Editing a minibinder against a DUF1885 family protein

The target is a DUF1885 family protein, or possibly one domain of it. Its binding site is mostly helical, with loops and strands contributing a few residues.

Target sequence: MSRSAYIKFVEGSTTKQVTLDEVKQQFKRYTEMTSKTGQQLDWDYVHSAFPYTMEEKPEANGQWFYLKGTDEKLYRYILIGVGSRQVEKQTKQPDPENEGQTNVISTTEEENYIQITLSTESTHGDKGKANEFCKYLAKEYKAELHLFNGRVMYYNPRK

Starting design, a minibinder of 64 residues: MKNLSYEEKMELFKEYYPDKYILGIKLTEKFKEIKENDDEAEYLKEVAPDLIDNIKDFFEDLDF

Predicted starting complex, target first:
């Protein structure tokens, strides 16, 4: 099982990349949506739905922030970062000089993502919320989600 | 290899994912009250599948 899950911005996603501040805004939207759910259910749901404060440390140098649990028995830490990497894509094209044959073409593309990381101190509660937040973010961005257990979920439109 | 019983998994669910445990109860009771064509029901109907998927992953992750 991996310590990190990835929300990958791919073809069909609503954007090609996000800033760390935009991810923070998505968590604010999450609290707005869970507050709406709570109002419909006559319940102060938002405080249990998002049992974290968003914190930064100077050593992060603006590259990541973490969610710090408000109830340390249930929730400890979830790390949130954004990143990019170069990936090679191979495609097959008809060979214009040899009918009935194909050529493999390799191109380099930038893959941008949100990375959500659990520490050795993370609880079962952190794991459950991290999975949930991953799915929330991936759905909002129509992204390709790679979860901690290797499950892959596709929220991007395909064909 | 550790193999938790359903009852052991349920106790961990109640302890470590209580917002979803309570959400399930609240949704069940609310859906008993909702008439068809209620606009508020449209929103809540999308909450239930997400809840089920999150609970499923939580239970599966307890075996690791």
């Amino acid at each position: 099982m991996s310590r990190s899950a990835y929300i990958k911005f791919v073809e069909g996603s609503t954007t090609k990349q996000v800033t760390l501040d935009e991810v923070k805004q998505q968590f604010k939207r999450y609290t707005e949506m869970t507050s709406k759910t709570g109002q419909q259910l006559d319940w102060d749901y938002v405080h249990s739905a998002f049992p974290y404060t968003m914190e930064e440390k100077p050593e992060a140098n603006g590259q990541w922030f973490y969610l710090k649990g408000t109830d340390e028995k249930l929730y400890r830490y979830i790390l949130i970062g954004v990143g990019s990497r170069q990936v090679e894509k191979q495609t097959k094209q008809p060979d214009p000089e040899n009918e009935g044959q194909t050529n493999v073409i390799s191109t380099t593309e930038e893959e941008n993502y949100i990375q959500i990381t659990l520490s050795t101190e993370s609880t079962h509660g952190d794991k459950g919320k991290a999975n949930e937040f991953c799915k929330y973010l991936a759905k909002e961005y129509k992204a390709e989600l790679h979860l901690f257990n290797g499950r892959v979920m596709y929220y991007n439109p395909r064909k | 290899m550790k193999n938790l019983s359903y009852e052991e998994k349920m106790e961990l669910f109640k302890e470590y994912y209580p917002d979803k445990y309570i959400l399930g109860i609240k949704l069940t009771e609310k859906f008993k009250e909702i008439k068809e064509n209620d606009d508020e029901a449209e929103y809540l109907k999308e909450v239930a599948p997400d809840l089920i998927d999150n609970i499923k992953d939580f239970f599966e992750d307890l075996d690791f």

Every structure and binding effect described here is computed, and nothing has been measured.

At the start, the binder's first helix and the loop after it sit near target His124 and Gly128. Its second helix runs along target Leu41, Trp43 and Tyr45, and its third offers acidic side chains to target Lys135, Lys139 and Arg151. Each round edits the parent, meaning the best design so far.

Round 1 puts isoleucine in place of Asp19 and methionine in place of Asp61. Binder Asp19, in the second helix, forms a salt bridge with target Lys129 and rests against Tyr45, Ser48 and Ala49. Binder Asp61, in the third, touches target Lys127 and hydrogen-bonds to Asn131. The variant ranks far worse. The isoleucine lies against target Trp43, Tyr45 and Ser48, the methionine only grazes target Asn149 and Arg151, and the binder shifts. Losing polar anchors is a likely cause, though the two edits cannot be separated.

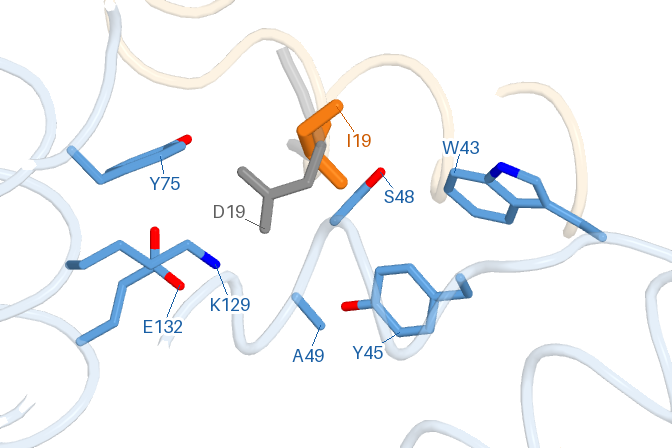
Isoleucine (orange) in place of binder Asp19 (gray), with target residues including Trp43, Tyr45 and Lys129 in blue. Only one of the repeated predictions is pictured each time, with dashes for its possible hydrogen bonds; the discussion ignores those that don't recur across predictions.

Round 2 tries glutamate in place of Tyr17 and histidine in place of Leu23. The loop tyrosine covers target Gly128 and Lys129, with hydrogen bonds to the Gly128 backbone and to Glu132. The leucine, in the second helix, sits against target Trp43 and Tyr45. This design is predicted to bind much more weakly. The histidine keeps both aromatic neighbours and adds a hydrogen bond to target Tyr45, but the glutamate makes little contact, and binder Tyr16 loses target Leu74 and Gly125. An acid near target Glu132 may be repelled, and a polar ring may suit the aromatic patch poorly.

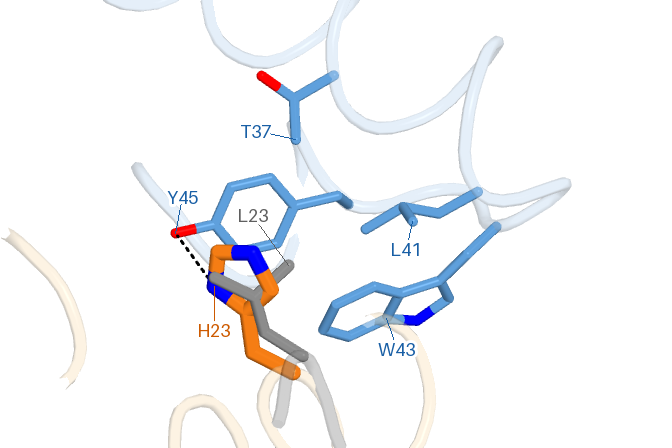
Histidine in place of binder Leu23, with target Leu41, Trp43 and Tyr45.

Round 3 has proline in place of Leu27, a second-helix residue that touches target Leu41. The predicted effect is strongly negative, and the binder can no longer be placed reliably on the target. Proline lacks the backbone hydrogen that a helix needs, so it probably distorts this part of the binding face.

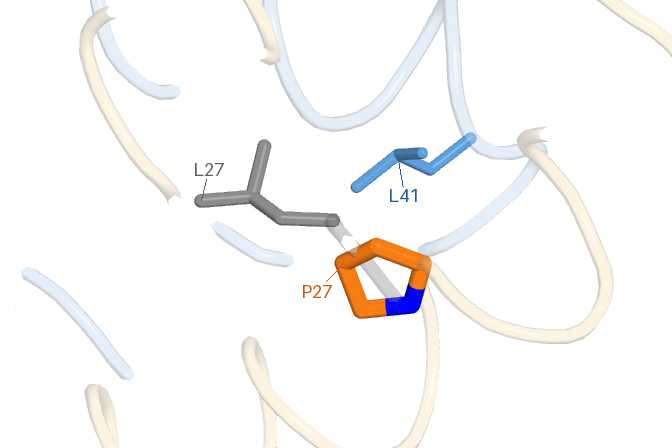
Proline in place of binder Leu27, with target Leu41.

Round 4 puts histidine in place of Tyr16, which reaches from the first helix to target Leu74, Thr123, His124 and Gly125. It ranks worse than the parent. Of those partners the histidine keeps only His124, suggesting that the smaller, more polar ring cannot cover the same surface.

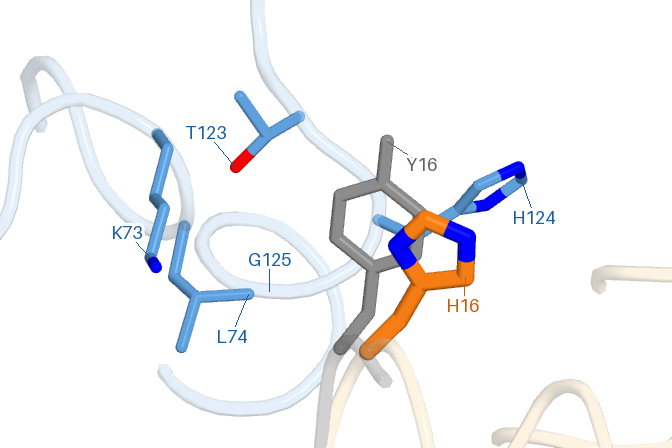
Histidine in place of binder Tyr16, with target Leu74, Thr123, His124 and Gly125.

Round 5 combines asparagine in place of Asp19, proline in place of Glu40 and glutamate in place of Asp61. The two aspartates engage target Lys129 and Asn131 respectively, and binder Glu40, in the third helix, touches target Gln40. Predicted binding is much weaker. The binder shifts, the asparagine retains only target Ser48, and the proline has no lasting contact. The new glutamate forms salt bridges with target Lys135 and Arg151, which perhaps cannot offset a lost bridge at position 19 and a proline in a helix.

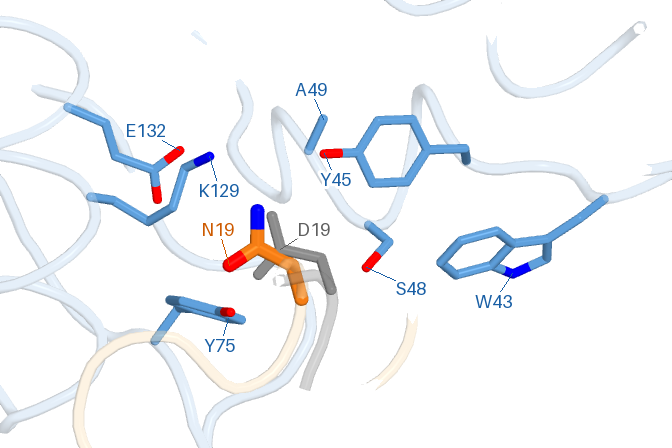
Asparagine in place of binder Asp19, with target Tyr45, Ser48, Lys129 and Glu132.

Round 6 edits the third helix, with leucine in place of Tyr43, leucine in place of Phe58 and alanine in place of Asp61. The tyrosine lies along target Lys36, Thr37 and Gln40, hydrogen-bonding to Thr37 and the Met33 backbone. The phenylalanine meets target His124, and the aspartate meets target Lys127 and Asn131. The result ranks far worse, with no dependable model of the complex. Removing two rings and several hydrogen bonds together probably strips too much from this helix.

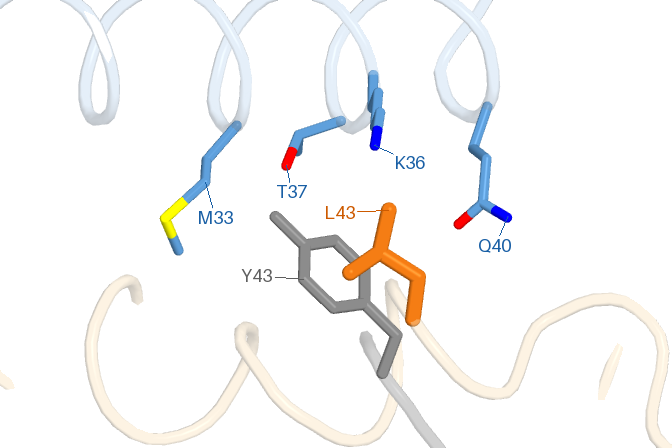
Leucine in place of binder Tyr43, with target Met33, Lys36, Thr37 and Gln40.

Round 7 tries aspartate in place of Lys20. This second-helix lysine hydrogen-bonds to target Tyr45 and forms a salt bridge with target Glu132, while lying near the target's own Lys129. The variant is predicted to bind far more weakly, and its position on the target becomes uncertain. Reversing the charge likely turns attraction to Glu132 into repulsion, and the shorter side chain may not reach Tyr45.

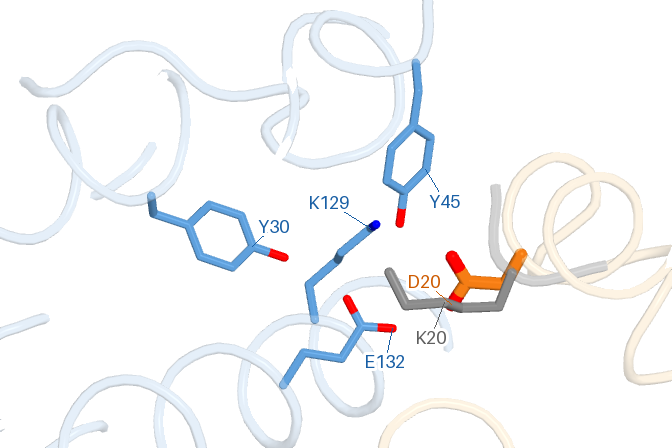
Aspartate in place of binder Lys20, with target Tyr45, Lys129 and Glu132.

Round 8 has phenylalanine in place of Tyr17 and asparagine in place of Asp19. In the parent, the tyrosine hydrogen-bonds to target Gly128 and Glu132, and the aspartate pairs with target Lys129. The predicted effect is large and negative. The phenylalanine rests on target Gly125, Gly128 and Lys129 without hydrogen bonds. The asparagine touches target Trp43 and Tyr45 and hydrogen-bonds to Ser48, but cannot form a salt bridge. That loss is shared with rounds 1 and 5, which makes it a plausible cause, although none of these rounds isolates it.

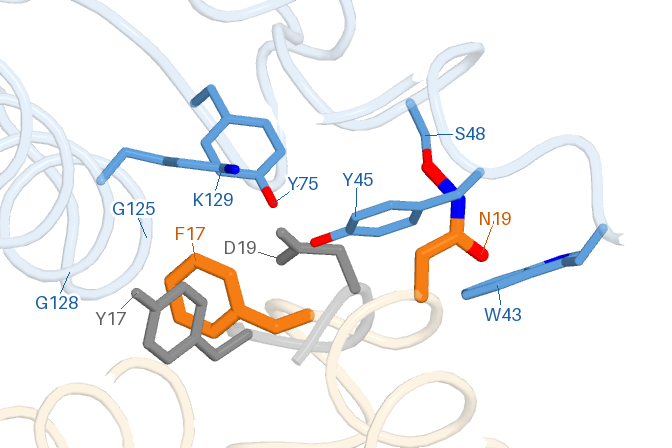
Asparagine in place of binder Asp19 and phenylalanine in place of binder Tyr17, with target Tyr45, Ser48, Gly128 and Lys129.

Round 9 brings leucine in place of Tyr16, aspartate in place of Glu40 and asparagine in place of Asp50. The tyrosine spans the patch around target His124, the glutamate touches target Gln40, and binder Asp50, in the third helix, forms a salt bridge with target Lys139. The design ranks far worse, leaving the starting sequence as the parent. All three new residues only brush the target. Shorter reach and a lost charge could each contribute.

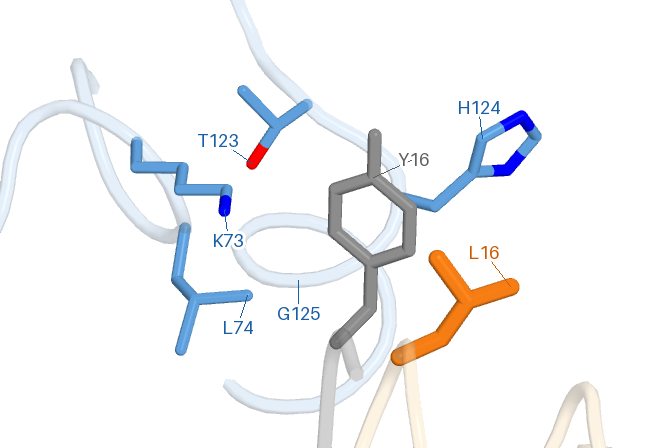
Leucine in place of binder Tyr16, with target Leu74, Thr123, His124 and Gly125.

Round 10 puts methionine in place of Tyr17 and glutamine in place of Phe64. The tyrosine contacts target Gly128, Lys129 and Glu132, and the phenylalanine, the binder's last residue, touches target Met1. This variant is predicted to bind more tightly and becomes the parent. The methionine rests on target Gly128, and the glutamine still touches target Met1. The tyrosine's hydrogen bonds therefore appear dispensable, but the contacts do not explain the gain or show which edit supplies it.

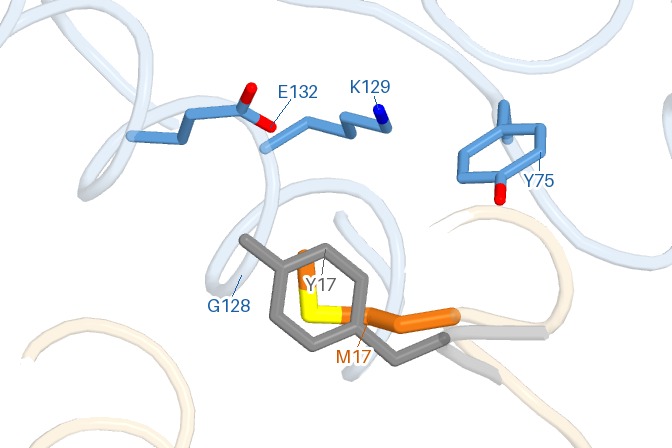
Methionine in place of binder Tyr17, with target Gly128, Lys129 and Glu132.

Round 11 tries valine in place of Leu23 and glutamine in place of Glu40. The leucine sits against target Trp43 and Tyr45, and the glutamate against target Gln40. The pair ranks worse. The valine keeps both rings and adds target Leu41, while the glutamine has no lasting contact. Binder Leu27 and Lys30 lose target Leu41, although binder Glu46 and Val47 gain contacts nearby. Valine is shorter than leucine and less suited to helices, so it may alter how the second helix sits.

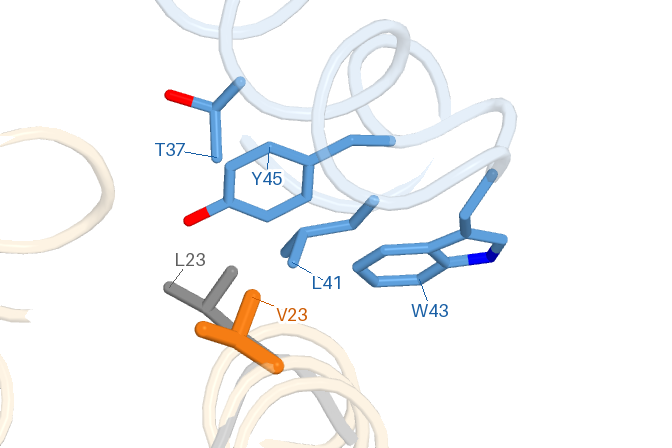
Valine in place of binder Leu23, with target Leu41, Trp43 and Tyr45.

Round 12 has threonine in place of Lys20 and isoleucine in place of Leu44. The lysine engages target Tyr45 and Glu132, and the third-helix leucine touches target Leu41 in this parent. Binding is predicted to be much weaker. The threonine keeps just a hydrogen bond to target Glu132, the isoleucine makes no consistent contact, and binder Tyr43 loses target Met33 and Lys36. Together with round 7, this suggests that position 20 needs length and positive charge.

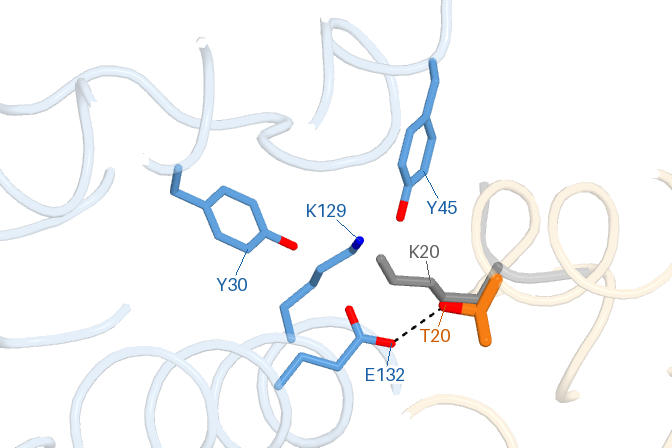
Threonine in place of binder Lys20, with target Tyr45, Lys129 and Glu132.

Round 13 combines lysine in place of Glu33, glycine in place of Asn37 and lysine in place of Glu42. These lie in the second helix, the following loop and the third helix, and none is in regular contact with the target. The predicted effect is positive, and all three carry forward. The new residues also stay off the interface, but binder Tyr16 picks up target Thr123, and binder Lys30 hydrogen-bonds to the backbone of target Gln40. The benefit is presumably indirect, perhaps from an easier turn at glycine or a changed charge balance.

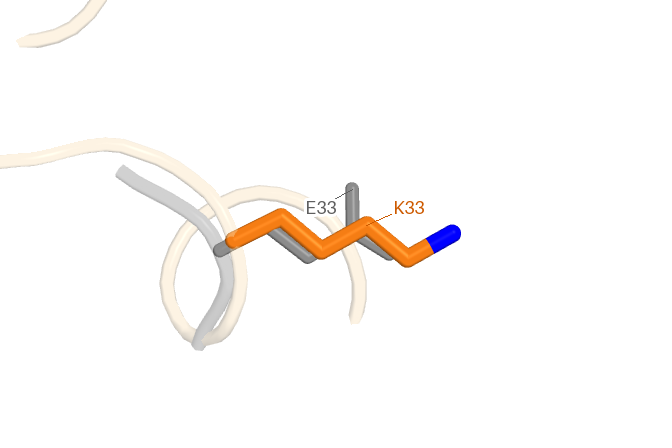
Lysine in place of binder Glu33, with no target residue near enough to draw.

Round 14 puts lysine in place of Pro49, a third-helix residue with no lasting target contact. It ranks better and becomes the parent. The lysine has no steady partner on the target either. Binder Val47 gains target Thr37, while binder Tyr43 loses its hydrogen bond to target Met33. Removing a proline may make the helix more regular, though the added charge could also matter.

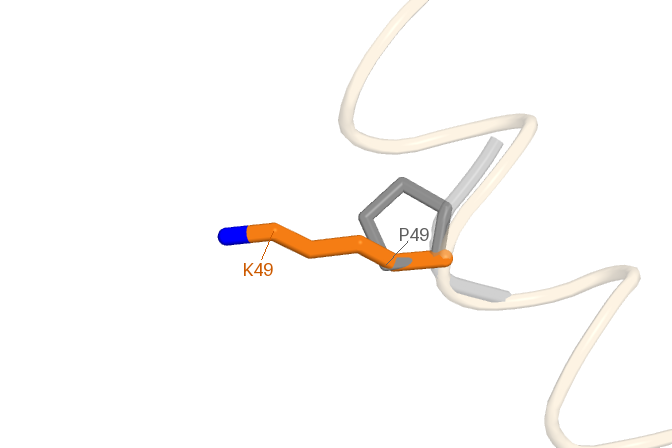
Lysine in place of binder Pro49, with no target residue near enough to draw.

Round 15 tries tyrosine in place of Leu23, aspartate in place of Glu40 and glutamate in place of Asp57. The leucine meets target Trp43 and Tyr45, binder Glu40 now only grazes target Gln40, and binder Asp57 forms salt bridges from the third helix to target Lys135 and Arg151. Against the parent, this ranks far worse. The new glutamate keeps both bridges, and the new aspartate has no regular contact. The tyrosine lies against target Thr37 and Leu41 instead of the aromatic pair, and binder Lys20 loses its hydrogen bond to target Tyr45. A ring too bulky for the leucine's space is one plausible reason.

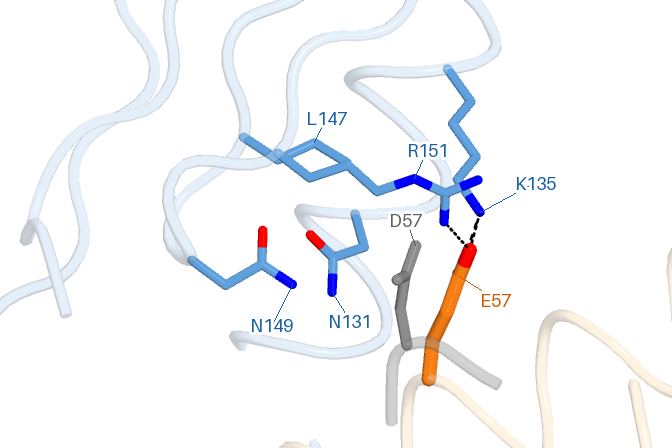
Glutamate in place of binder Asp57, with target Asn131, Lys135 and Arg151.

Round 16 has phenylalanine in place of Leu62 and asparagine in place of Gln64. The old residues, at the binder's C-terminal end, touch target His124 and Met1 respectively. The predicted effect is negative, and the parent stands. The phenylalanine keeps target His124, but the asparagine loses target Met1. Binder Asp61 loses its hydrogen bond to target Asn131, and binder Tyr16 loses target Thr123. These losses may outweigh new hydrogen bonds to target Met33 and Asn149.

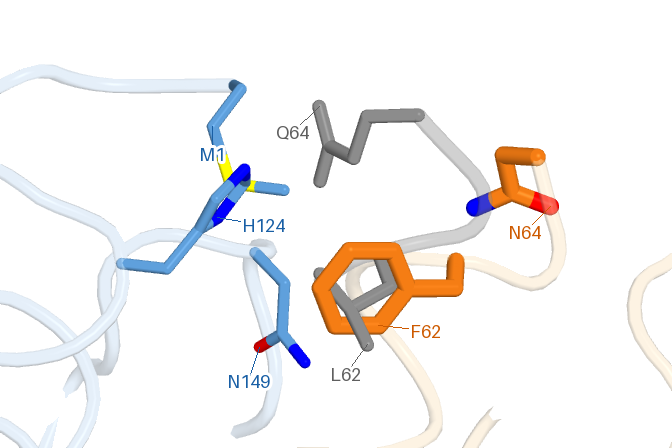
Phenylalanine in place of binder Leu62 and asparagine in place of binder Gln64, with target Met1, His124 and Asn149.

The best design overall comes from round 14 and carries Met17, Lys33, Gly37, Lys42, Lys49 and Gln64. It ranks far better than the start, and its interface is predicted with confidence.

Final design: MKNLSYEEKMELFKEYMPDKYILGIKLTEKFKKIKEGDDEAKYLKEVAKDLIDNIKDFFEDLDQ

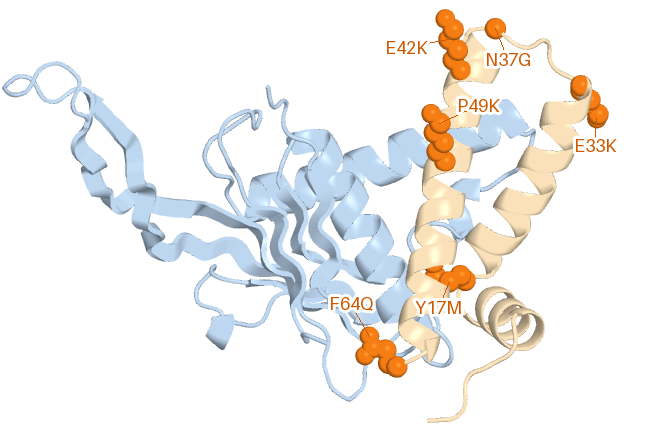
The final complex, with the target pale blue, the binder pale orange and the side chains that differ from the start as orange spheres.

Against this target, the predictions favor a binder that combines nonpolar packing with well-placed charges. Single edits give the clearest support to a large aromatic at binder position 16, across target Leu74 and His124, and to lysine at 20, reaching target Tyr45 and Glu132. Combined edits point less firmly to aspartate at 19 for target Lys129, leucine at 23 for target Trp43 and Tyr45, and tyrosine at 43 for target Thr37. The best model also keeps binder Leu27 on target Leu41, and aspartates at 50, 53, 57 and 61 facing the target's Lys127, Lys135, Lys139 and Arg151.

The predictions also favor methionine at binder position 17 together with glutamine at 64, and changes away from the interface: lysines at 33 and 42 together with glycine at 37, and lysine replacing the helical proline at 49. They argue against putting proline into the binding helices, removing the charges at 19 and 20, shrinking the side chain at 16, or trading the leucine at 23 for something smaller, bulkier or more polar.